The target is ribosomal protein L7Ae from Bacillota: MNRLLSTISLTKRAGKLLMGFDQVKDAVLKGEAEIVLTASDLSEKSRKGMDLICEAENIESFTLPISMDEFAYEIGKRTGIIAVTDPGLAGKLRTMLSRETEK

The starting nanobody, numbered sequentially along its chain, is: QVQLVQSGGGLVQAGGSLRLSCAASVRISSLNFMGWYRQAPGKQRELVADIFTTGLILYADSGKGRFTISRDNAKNTVYLQMNRLKPEDTAVYYCHADYKSGSWREAWGQGTQVTVSS

This is the structural model for those sequences.
Amino acid sequence: MNRLLSTISLTKRAGKLLMGFDQVKDAVLKGEAEIVLTASDLSEKSRKGMDLICEAENIESFTLPISMDEFAYEIGKRTGIIAVTDPGLAGKLRTMLSRETEK
Amino acid sequence: QVQLVQSGGGLVQAGGSLRLSCAASVRISSLNFMGWYRQAPGKQRELVADIFTTGLILYADSGKGRFTISRDNAKNTVYLQMNRLKPEDTAVYYCHADYKSGSWREAWGQGTQVTVSS
């Protein structure tokens, strides 16, 4: 868990993190998003809306074991939806998510 | 299976410098990234630096401005140059690599002790 949050924080500091439904939607539609990450407590309406967009554009979307309050603390914005725009950082996050699933 | 062999480390006085090395068993251009983590006694393992094959470099706050990560693709080796060392830098340092081989995978070096005395 702490590795996920610290990686997200570093992604923001590197200028490779987009935050919020509208910014993420725009990035997915423009082909700028490598992966989409959603908070554990994102509303079902917002999740469905984002999942449809990601599926249409063939962008992976992952639900994190991280609440919107935990996002707010770590990245300074209360949001349930973020996107990573760097392929290397997206790969790092995919590796972390694979280990979480295998456990 | 990617193997990482570390060298460097040891005991140094505060203000001194050390260079850590990590050699990979494969071409490092085939990896997503390599990096360094550290673990002090009683603390969780924390990121120090990453260097991505794309050229992106990330530093954690603890060593920023004092530590430099670099690579030599011809030697399949990544380095961590640590300058102006402080006692709080004392930890076991681990080399780390990330790559895809079917699934996403990671490899860890054996660890090397860095001890900074006051």

All structures and binding effects described here are inferred by computation, not observed in experiments.

With N32S, D50W and W104D applied, predicted binding to the target is greatly reduced. In the starting design, Asn32 of CDR1 hydrogen-bonds to the backbone of target Gly88, Asp50 of CDR2 forms a salt bridge with target Lys92, and Trp104 of CDR3 lies against target Gly91, Arg94 and Thr95. The candidate cannot be placed reliably on the target, and the loss cannot be assigned to any one mutation. The starting design remains the parent.

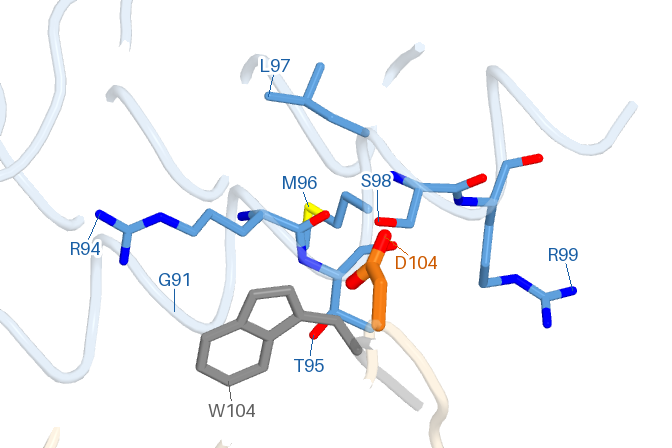
W104D, with the candidate laid onto the parent's pose, showing the old side chain in gray, the new one in orange, and target residues including Gly91, Arg94 and Thr95 in blue. Only one of the repeated predictions is pictured each time, with dashes for its possible hydrogen bonds; the text counts only contacts that most of the models share.

When you put F33W, L56N and H96N into the binder, its computed affinity falls sharply. In the parent, Phe33 rests against target Lys92, Leu56 rests against target Leu89, and His96 grazes target Arg3. A larger ring may crowd the lysine, and a polar amide may suit Leu89 poorly, but no dependable complex emerges to test either idea. The mutations are dropped.

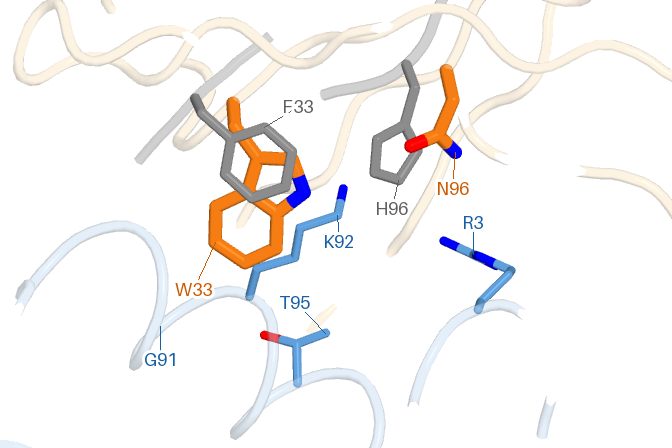
F33W and H96N, with target Arg3, Gly91, Lys92 and Thr95.

If we introduce F33S and W104D, the prediction is tighter binding. The binder's small Ser33 only brushes target Lys92, while Asp104 gives up the tryptophan's contacts and sits against target Ser98. The contacts do not explain the gain, and neither mutation can be credited alone. This candidate becomes the parent.

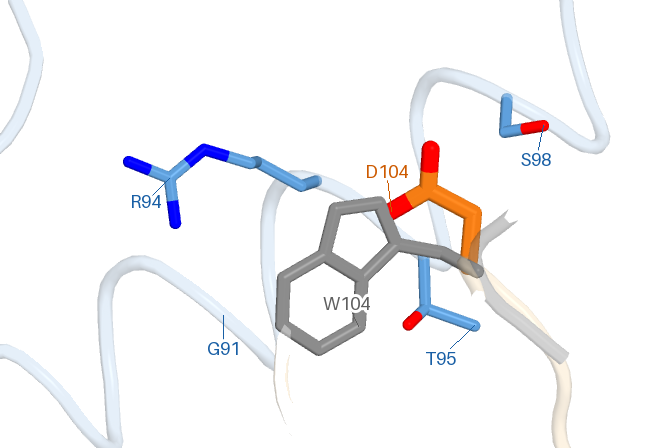
W104D, with target Gly91, Arg94, Thr95 and Ser98.

It seems that D50N, placed in this parent, is unfavorable to modelled binding. The binder's Asp50 both packs against target Lys92 and pairs with its charge, whereas neutral Asn50 offers only a hydrogen bond. Binder Asp98 also loses its hydrogen bond to target Thr95. The amide probably supplies too little to replace these interactions, and Asp50 stays.

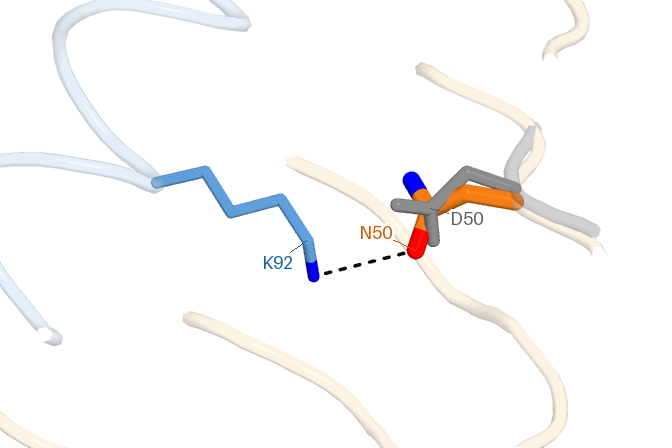
D50N, beside target Lys92.

The E106F candidate's engagement with the target is expected to fade badly. In the parent, Glu106 of CDR3 forms salt bridges with target Arg3 and Arg99 and lies against Thr95 and Arg99. With phenylalanine there, no convincing binding mode is found, plausibly because the ring cannot balance the arginines' positive charge. The parent is kept.

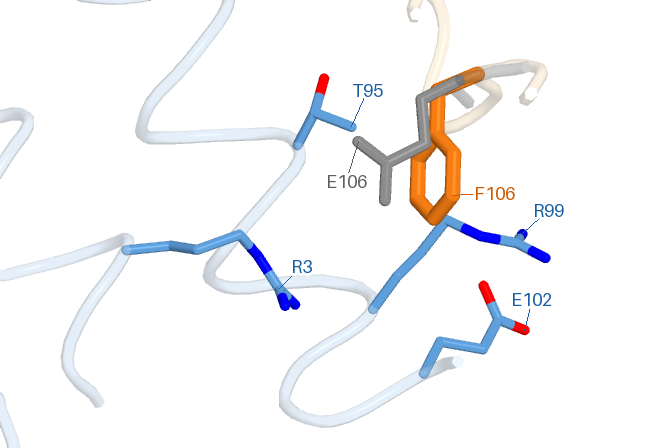
E106F, with target Arg3, Thr95, Arg99 and Glu102.

With T53S, D104W and R105Q applied, predicted binding is enhanced. The restored Trp104 trades contact with target Ser98 for Gly91, Arg94 and Thr95, a stretch of helix where the glycine leaves room for a flat ring. Binder position 53 makes no lasting contact before or after, and position 105 still only skims target Thr95.

Elsewhere, binder Ser33 gains a hydrogen bond to target Lys92. Binder Asp98 gains a salt bridge to the same lysine and exchanges its hydrogen bond to target Thr95 for packing. The benefit belongs to the three mutations as a set, and all are carried forward.

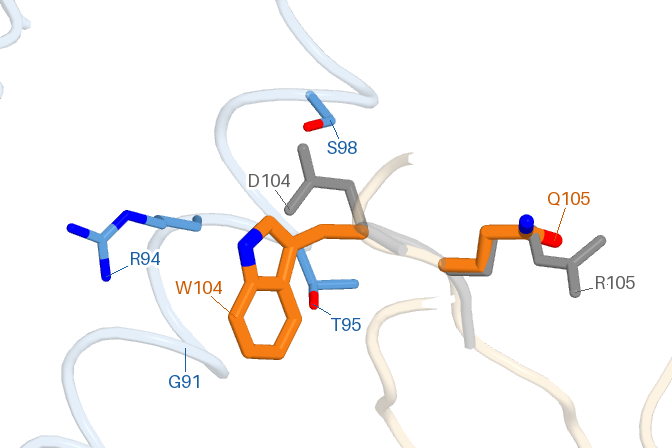
D104W and R105Q, with target Gly91, Arg94, Thr95 and Ser98.

When you put D98L and S101A into this parent, modelled affinity drops steeply. Both positions are in CDR3, where Asp98 touches target Lys92 and Thr95 but Ser101 has no regular partner. Leucine resembles aspartate in shape yet cannot form its salt bridge. That may be why the complex becomes uncertain, although the two mutations are not separated. Neither is kept.

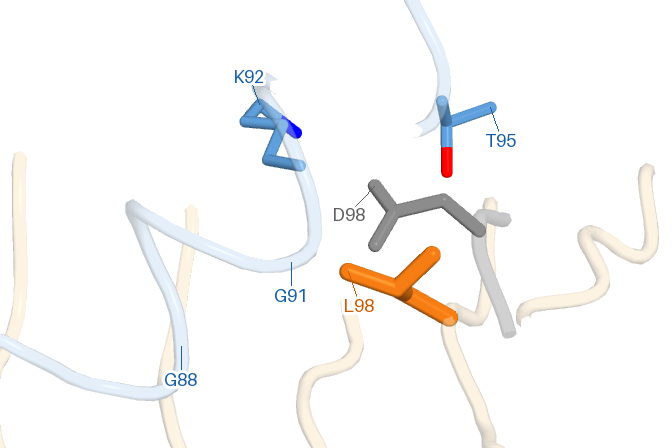
D98L, with target Gly88, Gly91, Lys92 and Thr95.

If we introduce N32Y, F52R and W104F, we can expect much looser binding. The parent's Asn32 holds the backbone of target Gly88, its Phe52 in CDR2 covers Gly88, Leu89 and Lys92, and its Trp104 lies farther along the same helix. Tyrosine adds bulk, arginine may bring positive charge near the lysine, and phenylalanine offers a smaller ring. Without a trustworthy pose these remain possibilities, and the parent stands.

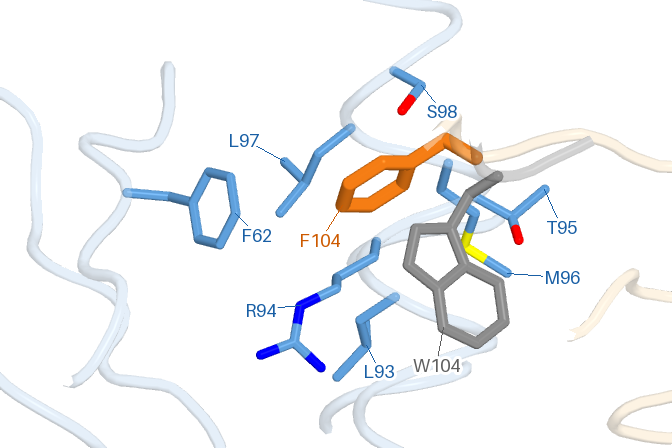
W104F, with the candidate laid onto the parent's pose and target residues including Arg94, Thr95 and Ser98.

It seems that L58P, D98G and Q105E together are highly unfavorable to predicted binding. They remove the contact of binder Leu58 with target Leu89, delete the Asp98 side chain that pairs with target Lys92, and add charge at a position that hardly meets target Thr95. Proline and glycine could also disturb the binder's backbone. The candidate has no well-defined position on the target and is discarded.

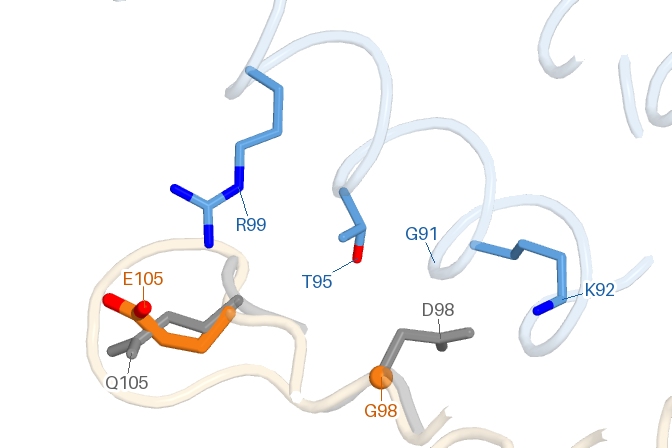
D98G and Q105E, with the candidate laid onto the parent's pose beside target Gly91, Lys92, Thr95 and Arg99.

For the candidate bearing S33I, L56R and D98E, computed engagement weakens greatly. Isoleucine cannot make the hydrogen bond from binder Ser33 to target Lys92, and glutamate moves the charge of binder Asp98 outward by one carbon. Arginine replaces Leu56, which only lightly touches target Asp86 and Leu89. Disrupted bonding around the lysine is a reasonable guess, but no reliable structure supports it. The parent is unchanged.

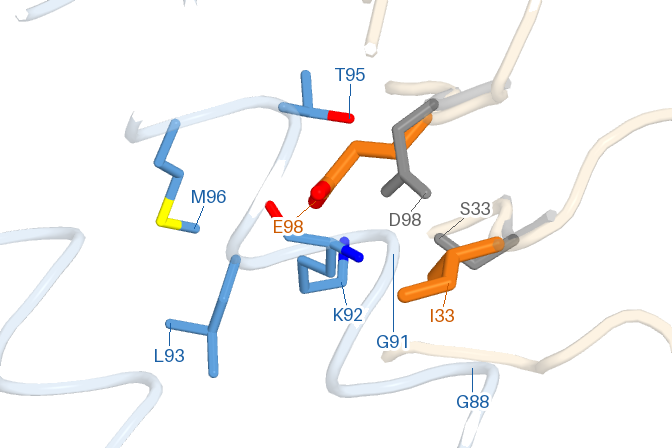
D98E and S33I, with the candidate laid onto the parent's pose and target residues including Gly88, Lys92 and Thr95.

With D98F applied, binding is predicted to be severely reduced. Here a single mutation of binder Asp98 is enough to leave the pose unresolved. The site against target Lys92 and Thr95 appears to suit a short, acidic side chain, although phenylalanine changes size and charge at once. Asp98 is retained.

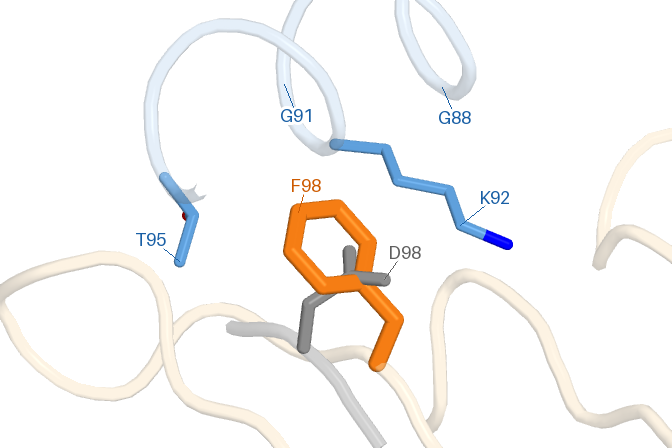
D98F, with target Gly88, Gly91, Lys92 and Thr95.

When you put W104F alone into the binder, computed affinity falls. Phe104 keeps contact with target Arg94 and reaches Ser98, but no longer covers Gly91 and Thr95. Target Lys92 loses its hydrogen bond from binder Ser33 and its salt bridge with binder Asp98, which switches from packing to hydrogen bonding at target Thr95.

New hydrogen bonds join binder Tyr37 to target Lys92 and binder Ser101 to target Arg94, but apparently do not compensate. Tryptophan's broader ring may seat CDR3 better on the helix, and it stays in the parent.

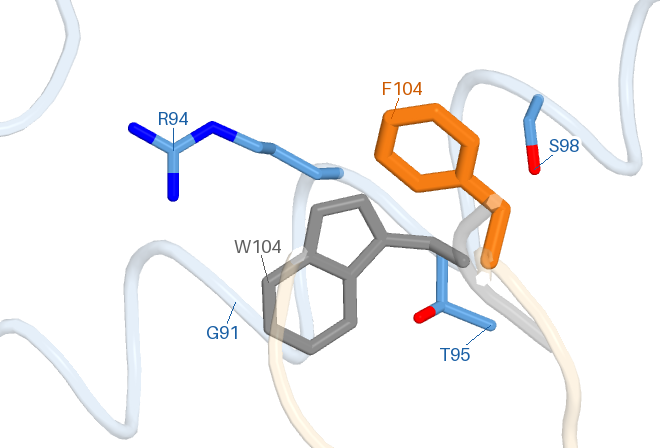
W104F, with target Gly91, Arg94, Thr95 and Ser98.

If we introduce D50E, L58E and E106R, the modelled result is far looser binding. The first mutation lengthens an acid paired with target Lys92, the second puts charge where leucine meets target Leu89, and the third reverses the charge facing target Arg3 and Arg99. Any of these could contribute to the lack of a credible complex. None is carried forward.

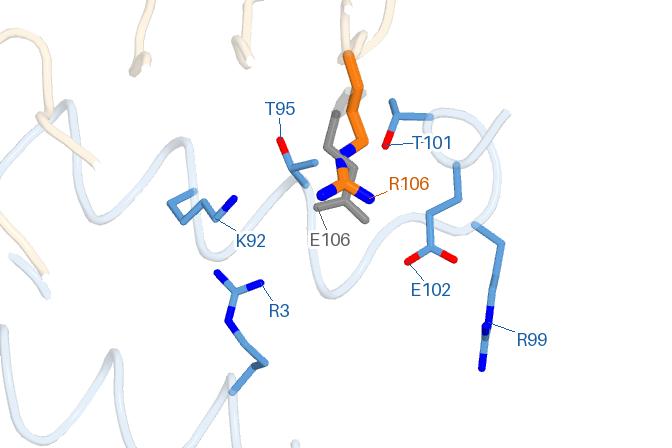
E106R, with target residues including Arg3, Thr95 and Arg99.

It seems that D50P, placed in the parent, is favorable to predicted binding. The salt bridge to target Lys92 disappears, but Pro50 packs against both that lysine and target Leu10. Binder Leu58 also gains contacts with target Leu10 and Ala14.

Asparagine also removed the charge here, in an earlier parent, but added no such packing. The comparison suggests that a salt bridge can be spared when a compact nonpolar residue extends the hydrophobic contact in its place. This candidate becomes the parent.

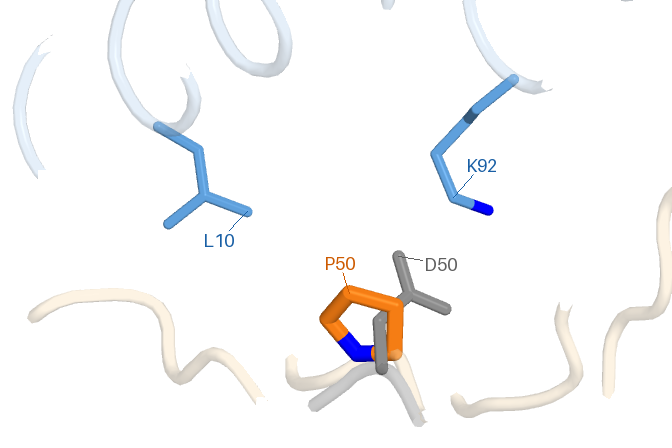
D50P, with target Leu10 and Lys92.

For the candidate carrying F52T, L56I and D98E, engagement is expected to fall off markedly. Threonine offers much less surface than binder Phe52 spreads over target Gly88, Leu89 and Lys92, while glutamate may misplace the charge that pairs with the lysine. Binder Leu56 scarcely reaches target Asp86. The candidate's placement is too uncertain to separate these effects, and the parent is kept.

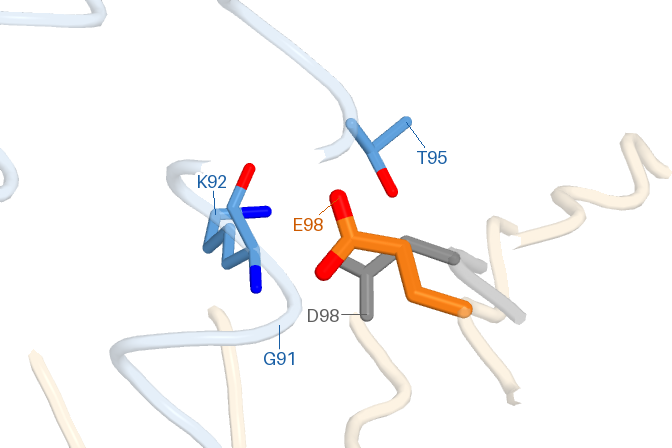
D98E, with target Gly91, Lys92 and Thr95.

With N32T applied, modelled binding is greatly diminished. The binder's Asn32 sits against target Gly88 and hydrogen-bonds to its backbone, whereas Thr32 makes only glancing contact. A new hydrogen bond from binder Asp98 to target Thr95 does not make up the difference. Glycine leaves its backbone accessible, and the shorter, branched threonine probably cannot reach it as the amide does. Asn32 stays.

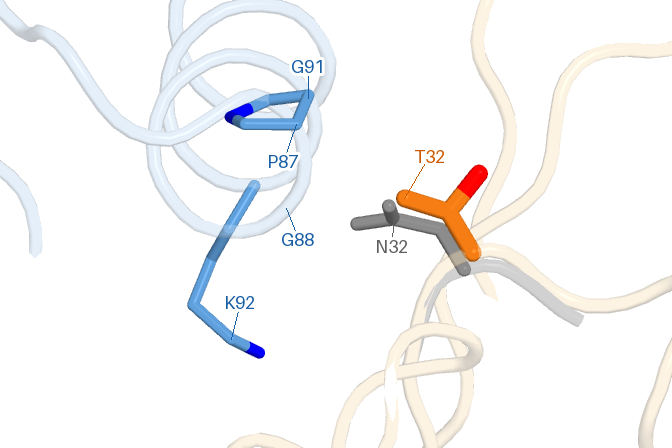
N32T, with target Pro87, Gly88, Gly91 and Lys92.

When you put F52N into the binder, predicted affinity plunges. The parent's Phe52 lies over target Gly88, Leu89 and Lys92, and with asparagine there the binder finds no dependable position. A glycine, a leucine and the hydrocarbon stem of a lysine can form a largely nonpolar surface, which presumably suits an aromatic ring better than a small amide. The mutation is rejected.

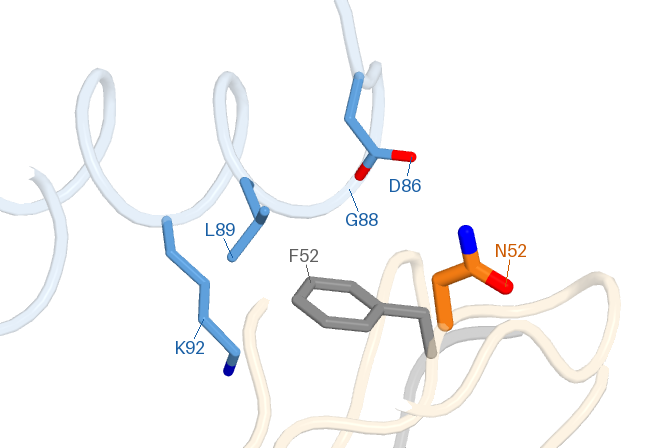
F52N, with target Asp86, Gly88, Leu89 and Lys92.

If we introduce N32K and F52L, the computed outcome is much weaker binding. Both of the replaced binder residues meet target Gly88. Lysine may be too long to reproduce the backbone hydrogen bond, and leucine, though hydrophobic, lacks phenylalanine's flat face. No clear pose results, and the two effects cannot be told apart. The parent stands.

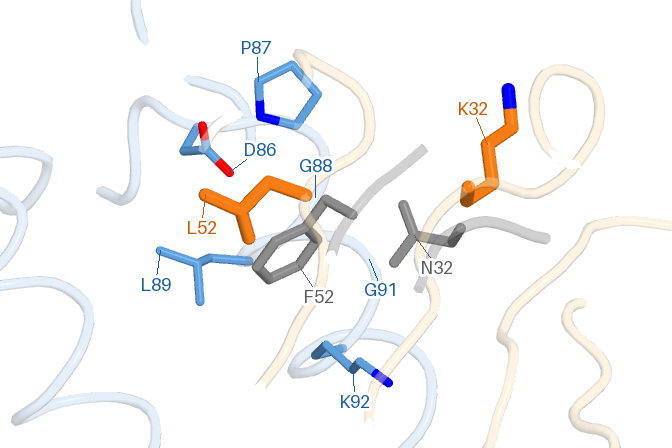
F52L and N32K, with target residues including Gly88, Leu89 and Lys92.

The best design overall carries F33S, D50P, T53S and R105Q, with Trp104 restored. It is predicted to bind far better than the starting design, and its interface is modelled with confidence. Its sequence is: QVQLVQSGGGLVQAGGSLRLSCAASVRISSLNSMGWYRQAPGKQRELVAPIFSTGLILYADSGKGRFTISRDNAKNTVYLQMNRLKPEDTAVYYCHADYKSGSWQEAWGQGTQVTVSS

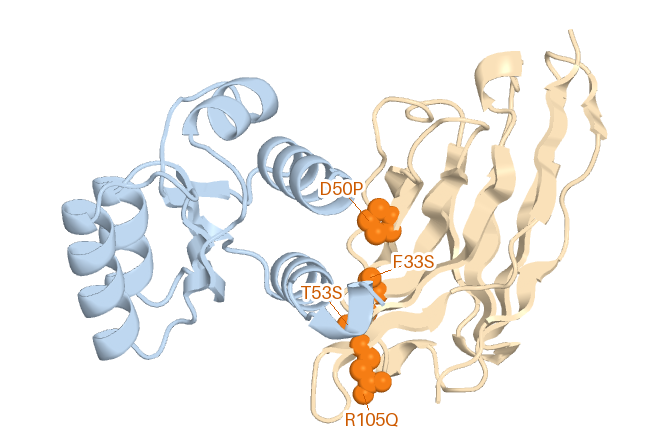
The whole final complex, with the target in pale blue, the binder in pale orange, and the side chains that differ from the start as orange spheres.

The predictions favor a binder that covers the target helix from Gly88 to Thr95 with both aromatic and polar side chains. Single mutations give the clearest support for five binder positions. Asn32 supplies an amide to the backbone of target Gly88. Phe52 lays a ring over target Gly88, Leu89 and Lys92, and Trp104 lays a larger one over Gly91, Arg94 and Thr95. The acids Asp98 and Glu106 pair with target Lys92 and Arg3, respectively.

Beside this core, the predictions favor compact nonpolar packing, with binder Pro50 against target Leu10 and Lys92, accompanied by binder Leu58 against target Leu10, Ala14 and Leu89. Binder Ser33 adds a hydrogen bond to target Lys92, although its individual value, like that of binder Ser53 and Gln105, is untested.

The changes to avoid in the binder, according to these predictions, are replacing the acids at 98 and 106 with bulky nonpolar residues, shrinking the aromatic side chains at 52 and 104 in this interface, and losing the amide at 32. At position 50, giving up the charge is favored only where new packing comes with it.